Side-chain changes in a nanobody against a plant COX assembly mitochondrial protein

The site on this COX assembly mitochondrial protein from Euphyllophyta posed a problem of mixed chemistry. Its largely helical surface set exposed aromatic and aliphatic side chains among lysines and acidic residues, so a binder had to cover greasy patches while accommodating the charges beside them. All structures and binding effects described here came from prediction, and none from measurement.

Target sequence: MHPPLTLHKHPACAEIIQEFVKCHEDHPIAKFFGKCTNLKIKLDKCFRLEKEMKRKANFEQSKKMQERLKAQRAARKAQASENPIPE

Starting nanobody (VHH) sequence: QVQLVESGGGLVQAGGSLRLSCAASGRILMIIAMGWFRQAPGKEREFVAAITWSRGSTYYADSVKGRFTISRDNAKNTVYLQMNSLKPEDTAVYYCAAPLIVQGRGGTRVDDYWGQGTQVTVSS

Here is the predicted structure of the unmutated complex.
């Protein structure tokens, strides 16, 4: 079995991708699209959820970076106050 | 945008041959399968032939077995339908169709894509 490169790009959806591929191998005749419609819908939902999870993760990482920068700036300001330059 | 574009249709005499092509273009991540359907005036659209992309398995409607051959070119995202021994009953608009996983501006999606069709007319 040669898994498509797409499985590596979408690991959260890999099982559903494989089921969708298998469905089209198992139902090759006059029902080319009809038998696999539920899997198509399930897979499209999986891609949407994966995108939302990545967006949330990126937002949380951005928040952590801003909190780190804020703390770093506060530490530099506090250090400058402890060692003021005499007039 | 993802598109399926058919070509190769036309007018041919009974007993003749035509070769149809369908190229999938755009940001395609994965082709699951590609196939051909046809619709004659006043009739329902019917399956003609399909080929799966992973294994290359081919399937044909009984009415075309032995006369039509489907093949693919993976590098060009293209499927071909060689139609030999054409009959007036083969007259129809031929549609290319494919379940595709694509990369759109809003992210990855999966859907069934259809071409606009190409006319094949077989005169007696």
């Amino acid at each position: 079995m040669h898994p498509p490169l797409t499985l590596h790009k979408h690991p959260a959806c890999a099982e559903i991708i494989q089921e969708f591929v298998k469905c089209h191998e198992d139902h090759p005749i006059a029902k080319f699209f009809g038998k696999c419609t539920n899997l198509k819908i399930k897979l499209d939902k999986c891609f949407r959820l994966e995108k939302e999870m990545k967006r949330k993760a990126n937002f949380e990482q951005s928040k952590k970076m801003q909190e780190r920068l804020k703390a770093q700036r506060a530490a530099r300001k506090a250090q400058a106050s402890e060692n003021p330059i005499p007039e | 945008q993802v598109q399926l574009v058919e070509s190769g249709g036309g007018l041919v005499q009974a007993g003749g041959s035509l070769r149809l092509s369908c190229a999938a273009s755009g940001r395609i991540l994965m082709i699951i399968a590609m196939g051909w359907f046809r619709q004659a005036p006043g009739k329902e659209r019917e399956f003609v032939a399909a080929i799966t992309w992973s294994r290359g398995s081919t399937y044909y409607a009984d009415s075309v077995k032995g006369r039509f051959t489907i093949s693919r070119d993976n590098a060009k995202n293209t499927v071909y339908l060689q139609m030999n021994s054409l009959k007036p009953e083969d007259t129809a608009v031929y549609y290319c169709a494919a379940p595709l996983i694509v990369q759109g501006r809003g992210g990855t999606r999966v859907d069934d894509y259809w071409g606009q069709g190409t006319q094949v007319t077989v005169s007696s």

Numbering ran sequentially along each chain, without an antibody numbering scheme, and every change was made in the binder. At the start, binder CDR1 lay against target Phe20, Val21 and His24, while CDR2 met target Glu25 and Pro28. Framework phenylalanines covered target Ile29 and Phe33, and CDR3 reached across to target Lys40 and Phe47. The starting design served as the first running best.

Trial 1. Predicted binding with p.Ile32Leu + p.Ala33Ser improved. In CDR1, Leu32 covered the same target residues as isoleucine had, Phe20, Val21 and His24, while Ser33 only grazed target His24, Lys31 and Phe32 where alanine had rested on Phe32. Binder Ala97 picked up contact with target Phe32, and binder Pro99 with target Lys31. The differently branched leucine may have fitted the patch better, but neither change was tested alone. Both were carried forward.

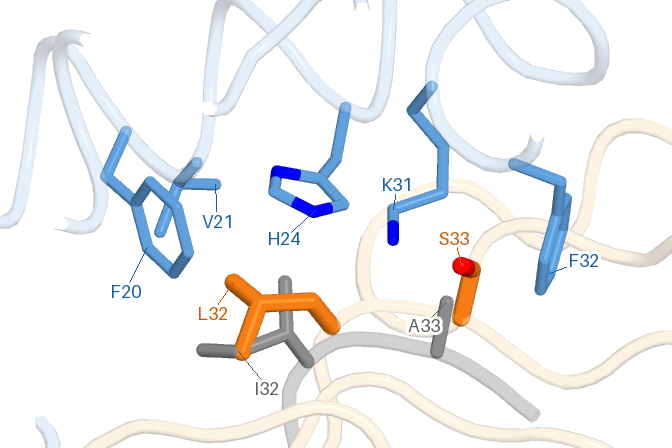
Changes p.Ile32Leu + p.Ala33Ser beside target Phe20, Val21, His24, Lys31 and Phe32, with old side chains gray, new ones orange and target residues blue. Here and below, any dashes link polar atoms that lie close in one sampled model; the discussion ignores those that don't recur across predictions.

Trial 2. Following p.Pro99Tyr + p.Asp112Ala, the target was predicted to be bound far worse than by the running best. No reliable pose emerged. In CDR3, Pro99 had nestled against target His24, Lys31 and Phe32, and Asp112 had formed salt bridges with target Lys31 and Lys40. A bulky, less constrained tyrosine or the loss of the carboxylate could each have unsettled the loop. The pair was discarded.

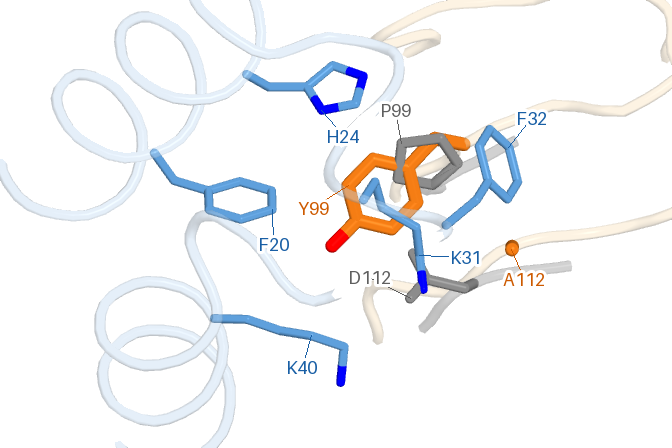
Changes p.Pro99Tyr + p.Asp112Ala with target Phe20, His24, Lys31, Phe32 and Lys40.

Trial 3. In the p.Leu29Arg + p.Ser33Thr variant, modelled recognition of the target was intact. Arg29 in CDR1 kept the backbone hydrogen bond to target Thr6 and lay against target Lys9, bringing like charges together. Thr33 made firmer contact with target Phe32 than serine had, but binder Ser54 and Arg55 lost their backbone hydrogen bonds to target Glu25. Gains and losses may have cancelled, and the running best was unchanged.

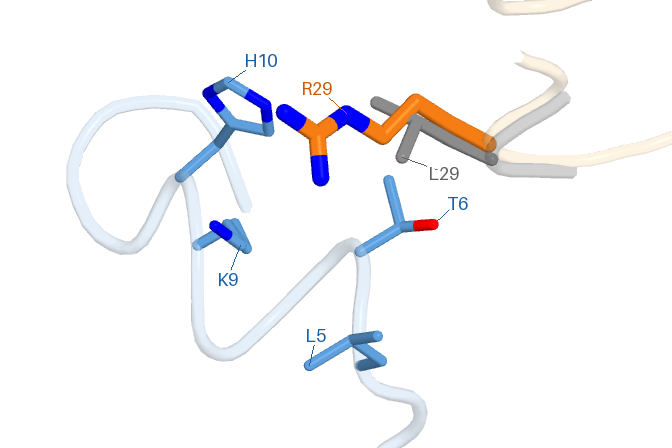
Change p.Leu29Arg near target Leu5, Thr6, Lys9 and His10.

Trial 4. Following p.Ile101Ser + p.Thr108Val, the binder–target complex showed severely impaired predicted binding. The binder could no longer be placed with confidence. Both CDR3 residues had leaned on target Phe47, with Ile101 also touching target Thr6 and Thr108 hydrogen bonding to target His10. Serine offered less nonpolar surface and valine had no hydroxyl, either of which could have loosened this end of the loop. Neither was kept.

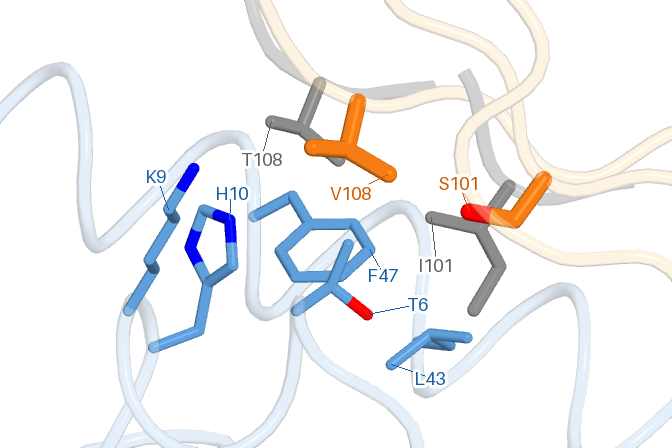
Changes p.Ile101Ser + p.Thr108Val with target Thr6, Lys9, His10, Leu43 and Phe47.

Trial 5. Computed binding with p.Arg55Lys + p.Tyr59Asp worsened. In CDR2, Lys55 reproduced the contacts of arginine with target Glu25. Tyr59 had covered target Pro28 and Ile29, whereas Asp59 reached only Pro28, and binder Ala97 also left target Phe32. A small charged group in place of a ring over nonpolar residues seemed the likelier cost, though it was not isolated. The running best stood.

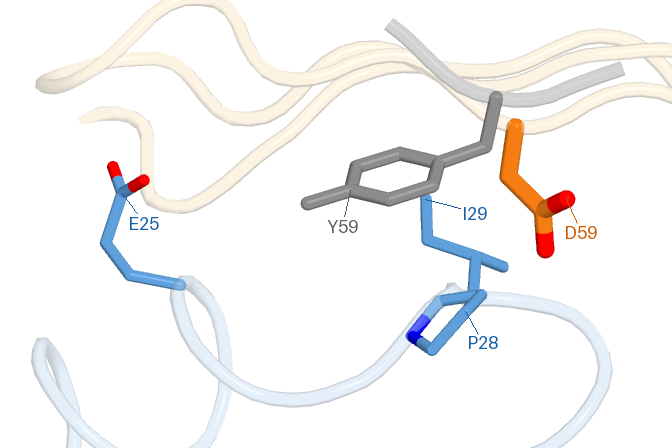
Change p.Tyr59Asp with target Glu25, Pro28 and Ile29.

Trial 6. Following p.Ala97Ile + p.Thr108Lys, the target was expected to be bound better than by the running best. Ile97, at the base of CDR3, presented a larger hydrophobic side chain to target Phe32. Lys108 gave up the threonine's hydrogen bond to target His10 but stayed on target Phe47 and formed a salt bridge with target Glu50. Lysine plausibly suited this spot because its methylenes could lie on the ring while its amine reached the acid. Binder Ile101 shifted from target Thr6 to Ile17, and backbone hydrogen bonds from binder Leu29 and Ser54 were lost. Both changes entered the running best, with the credit undivided.

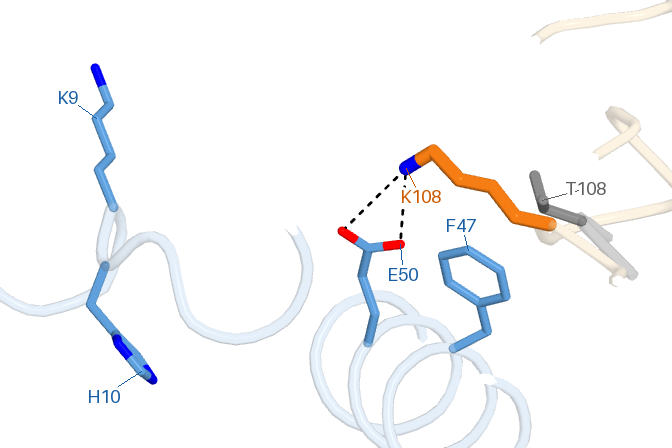
Change p.Thr108Lys with target Lys9, His10, Phe47 and Glu50.

Trial 7. In the p.Ser33Asp + p.Lys108Thr variant, predicted recognition of the target was poorer. Asp33 turned a glancing contact into a hydrogen bond with target His24 and a salt bridge with target Lys31. Thr108 recovered the bond to target His10 at the expense of the Glu50 salt bridge, and binder Met30 and Ile101 both left target Ile17. The new polar contacts apparently did not repay those losses, or the cost of stripping water from an aspartate. The pair was dropped.

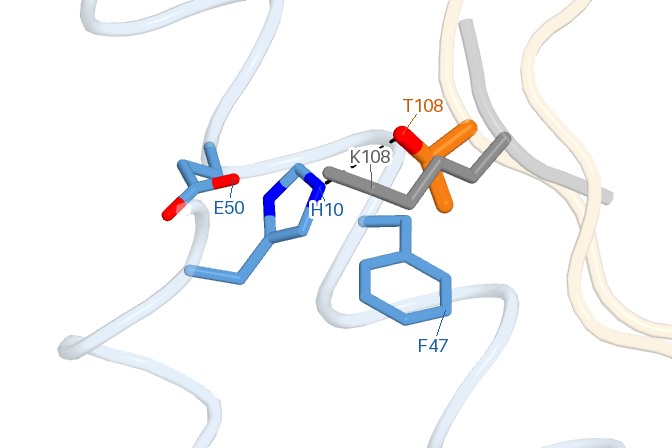
Change p.Lys108Thr with target His10, Phe47 and Glu50.

Trial 8. Following p.Lys108His + p.Asp111Pro, the complex showed greatly impaired binding in the model. His108 touched target Phe47 and hydrogen bonded to target His10, but did not pair with Glu50. Pro111 merely brushed target Lys40, with which the aspartate had formed a salt bridge. Binder Met30 and Ile101 again left target Ile17. Losing two CDR3 ion pairs probably outweighed the few contacts gained elsewhere, and proline may also have strained the loop. Neither change was retained.

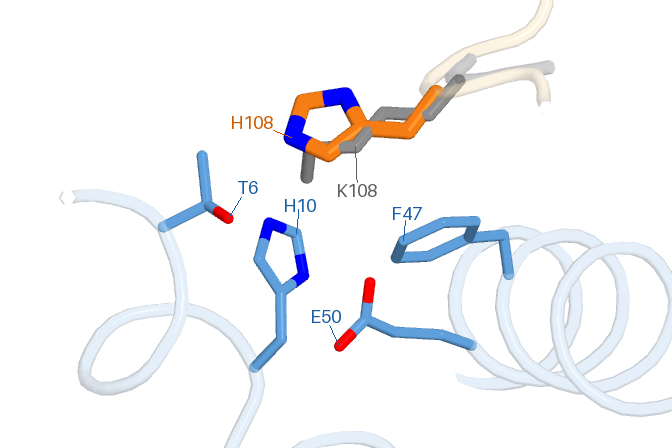
Change p.Lys108His with target Thr6, His10, Phe47 and Glu50.

Trial 9. Predicted binding with p.Leu32His + p.Ile97Val worsened sharply. No dependable pose was obtained. Histidine put a polar ring where leucine had covered target Phe20, Val21 and His24, and valine shortened the side chain facing target Phe32. Since even alanine had been workable at binder position 97, the histidine was the more plausible cause. The running best remained.

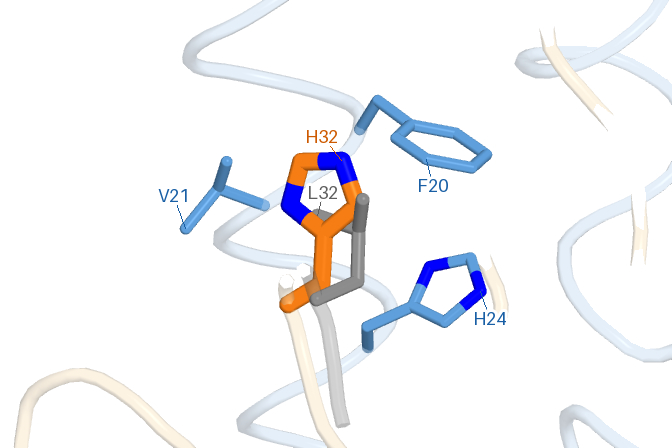
Change p.Leu32His with target Phe20, Val21 and His24.

Trial 10. Following p.Ser54Ala + p.Gly106Arg, the target was predicted to be bound about as well as by the running best. Ser54 in CDR2 had only skimmed target Glu25, whereas Ala54 sat against it and made a backbone hydrogen bond. Arg106 in CDR3 turned a faint contact with target Lys51 into another backbone bond, while binder Asp112 lost its salt bridge to target Lys40. The added bonds brought no net gain, and the pair was not adopted.

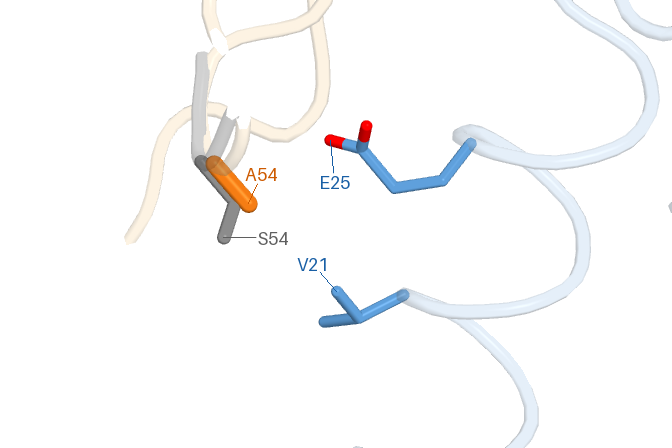
Change p.Ser54Ala with target Val21 and Glu25.

Trial 11. In the p.Ser54Ala + p.Thr58Pro variant, computed recognition of the target was better. Ala54 again engaged target Glu25, and binder Asp112 again let go of target Lys40. Neither threonine nor proline at CDR2 position 58 made steady contact with the target, but binder Thr52 gained target Pro28 and framework Phe47 gained target Phe33. The contrast with trial 10 suggested that proline helped indirectly, perhaps by stiffening CDR2, or that Arg106 had masked a benefit of alanine. Both changes were carried forward.

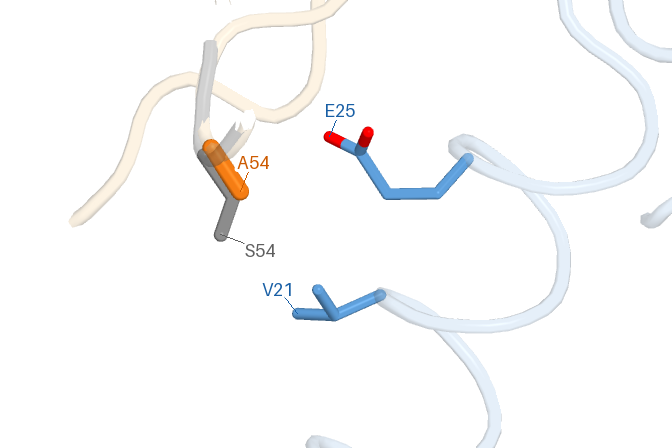
Change p.Ser54Ala beside target Val21 and Glu25.

Trial 12. Following p.Arg55Asn + p.Arg109Lys, the complex showed essentially unchanged predicted binding. Asn55 lost the arginine's contact with target Glu25, and binder Thr52 came away from target Glu25 and Pro28. Lys109 in CDR3, like arginine, scarcely reached target Phe47. New links from binder Ser33 to target Lys31 and from binder Asp112 to target Lys40 may have compensated for the looser CDR2. The running best was kept.

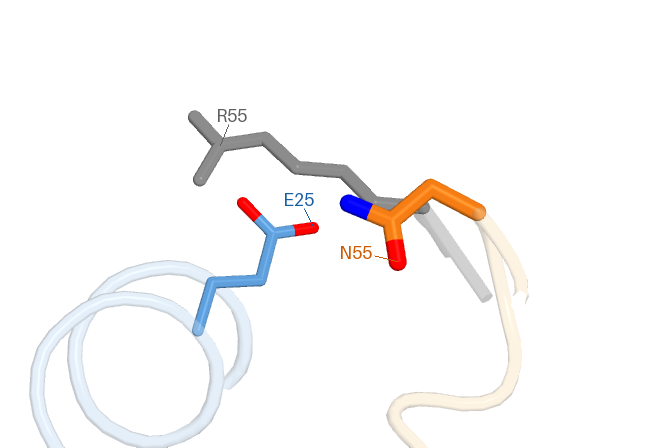
Change p.Arg55Asn with target Glu25.

Trial 13. Modelled binding with p.Arg55Phe + p.Asp111Asn worsened. Phe55 still lay on target Glu25, though without a complementary charge, and binder Thr52 lost target Pro28. Asn111 reduced the salt bridge with target Lys40 to a hydrogen bond. Because a neutral residue at position 55 had been tolerated in trial 12, the lost acid was the stronger suspect, although a ring beside glutamate could have contributed. Both were rejected.

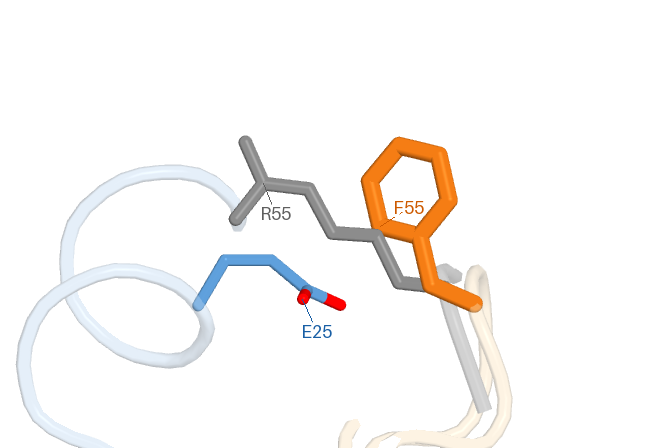
Change p.Arg55Phe with target Glu25.

Trial 14. Following p.Pro99Gln + p.Lys108Leu, the target was expected to be bound much worse than by the running best. The prediction settled on no trustworthy pose. Glutamine replaced the compact ring that had sat against target His24, Lys31 and Phe32 with a flexible polar chain. Leucine might have covered target Phe47 but could not pair with target Glu50. Their effects could not be separated, and neither was kept.

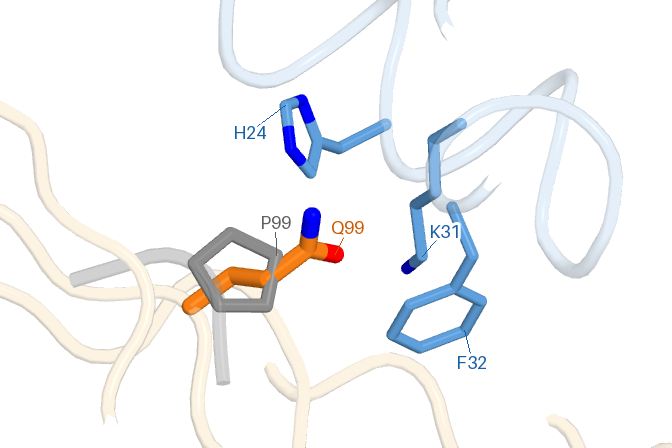
Change p.Pro99Gln with target His24, Lys31 and Phe32.

Trial 15. In the p.Tyr59Asp + p.Asp111Trp variant, predicted recognition of the target was far poorer. This time Asp59 still touched both target Pro28 and Ile29. Trp111, however, found no stable partner in place of the Lys40 salt bridge, and neighbouring binder Val110 lost target Asp44 and Phe47. The drop exceeded that of trial 5, consistent with tryptophan disturbing this stretch of CDR3. The running best was unchanged.

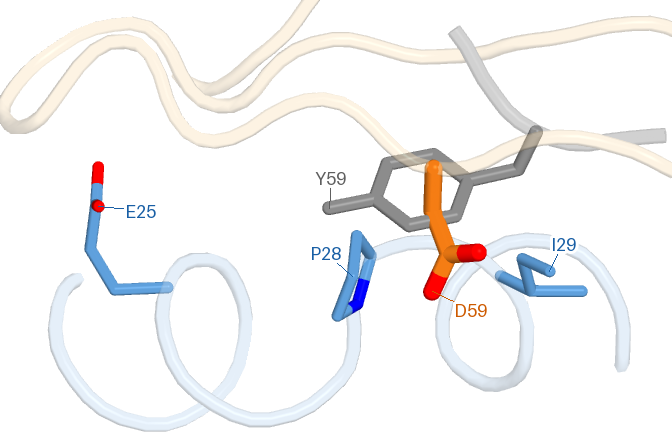
Change p.Tyr59Asp beside target Glu25, Pro28 and Ile29.

Trial 16. Following p.Pro99Leu + p.Arg109Met, the complex showed heavily impaired computed binding. The binder adopted a different pose, in which Leu99 touched target His24, Pro28 and Lys31 but no longer Phe32. Met109 lay on target Ile17, Phe20 and Leu43, whereas arginine had only grazed target Phe47. These nonpolar contacts belonged to a rearranged interface, which could have reflected either the loss of proline's constraint or the pull of methionine toward a greasy patch. The pair was discarded.

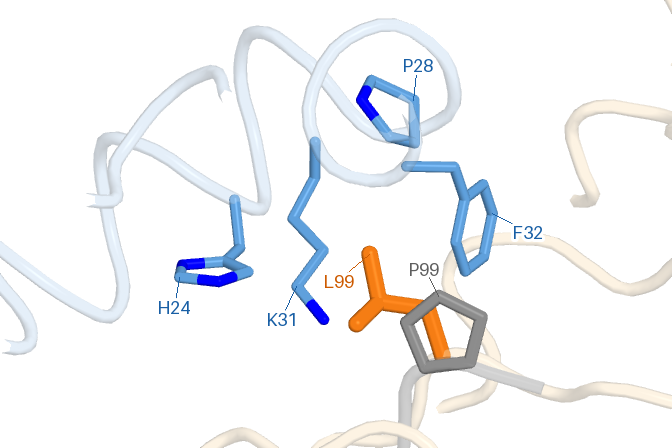
Change p.Pro99Leu with target His24, Pro28, Lys31 and Phe32, with the old binder laid onto the new pose.

The best design overall was that of trial 11, carrying p.Ile32Leu + p.Ala33Ser + p.Ser54Ala + p.Thr58Pro + p.Ala97Ile + p.Thr108Lys. It was predicted to bind far better than the starting nanobody, through a confidently modelled interface.

Final sequence: QVQLVESGGGLVQAGGSLRLSCAASGRILMILSMGWFRQAPGKEREFVAAITWARGSPYYADSVKGRFTISRDNAKNTVYLQMNSLKPEDTAVYYCIAPLIVQGRGGKRVDDYWGQGTQVTVSS

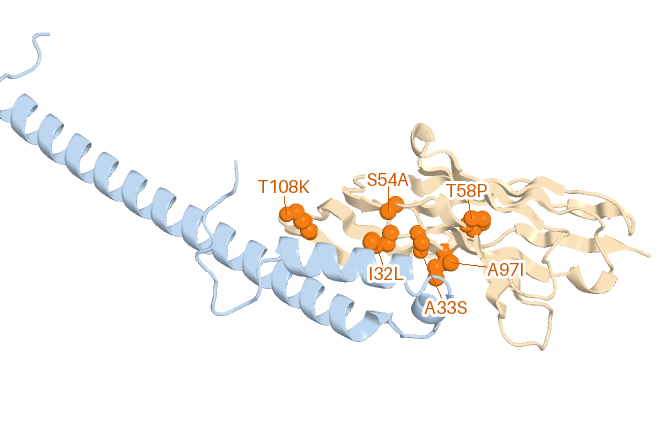
The whole final complex, with the target pale blue, the binder pale orange and the side chains that differ from the start as orange spheres.

The predictions favored nonpolar cover across the middle of this site. Binder Leu32 lay on target Phe20, Val21 and His24, binder Ile97 and the framework phenylalanines covered target Phe32 and Phe33, and binder Ile101 and Val110 met target Leu43 and Phe47. Compact, rigid Pro99 sat against target His24, Lys31 and Phe32. In CDR2, the favored arrangement placed Tyr59 over target Pro28 and Ile29, with Thr52 and the Ala54 backbone hydrogen bonding to target Glu25. Around this core, the predictions favored matched charges: binder Lys108 for target Glu50, Asp111 for target Lys40, and Asp112 for target Lys31.

Changes always came in pairs, so advice on single positions remained an inference. Every variant that replaced binder Pro99, Lys108 or Asp111 was predicted to bind worse, as were those with histidine at 32, serine at 101 or aspartate at 59. Binder positions 29, 55 and 106 appeared more forgiving. Extra hydrogen bonds did not reliably help, and the predictions favored avoiding any that came at the cost of hydrophobic cover or the ion pairs with target Glu50 and Lys40 made by binder Lys108 and Asp111.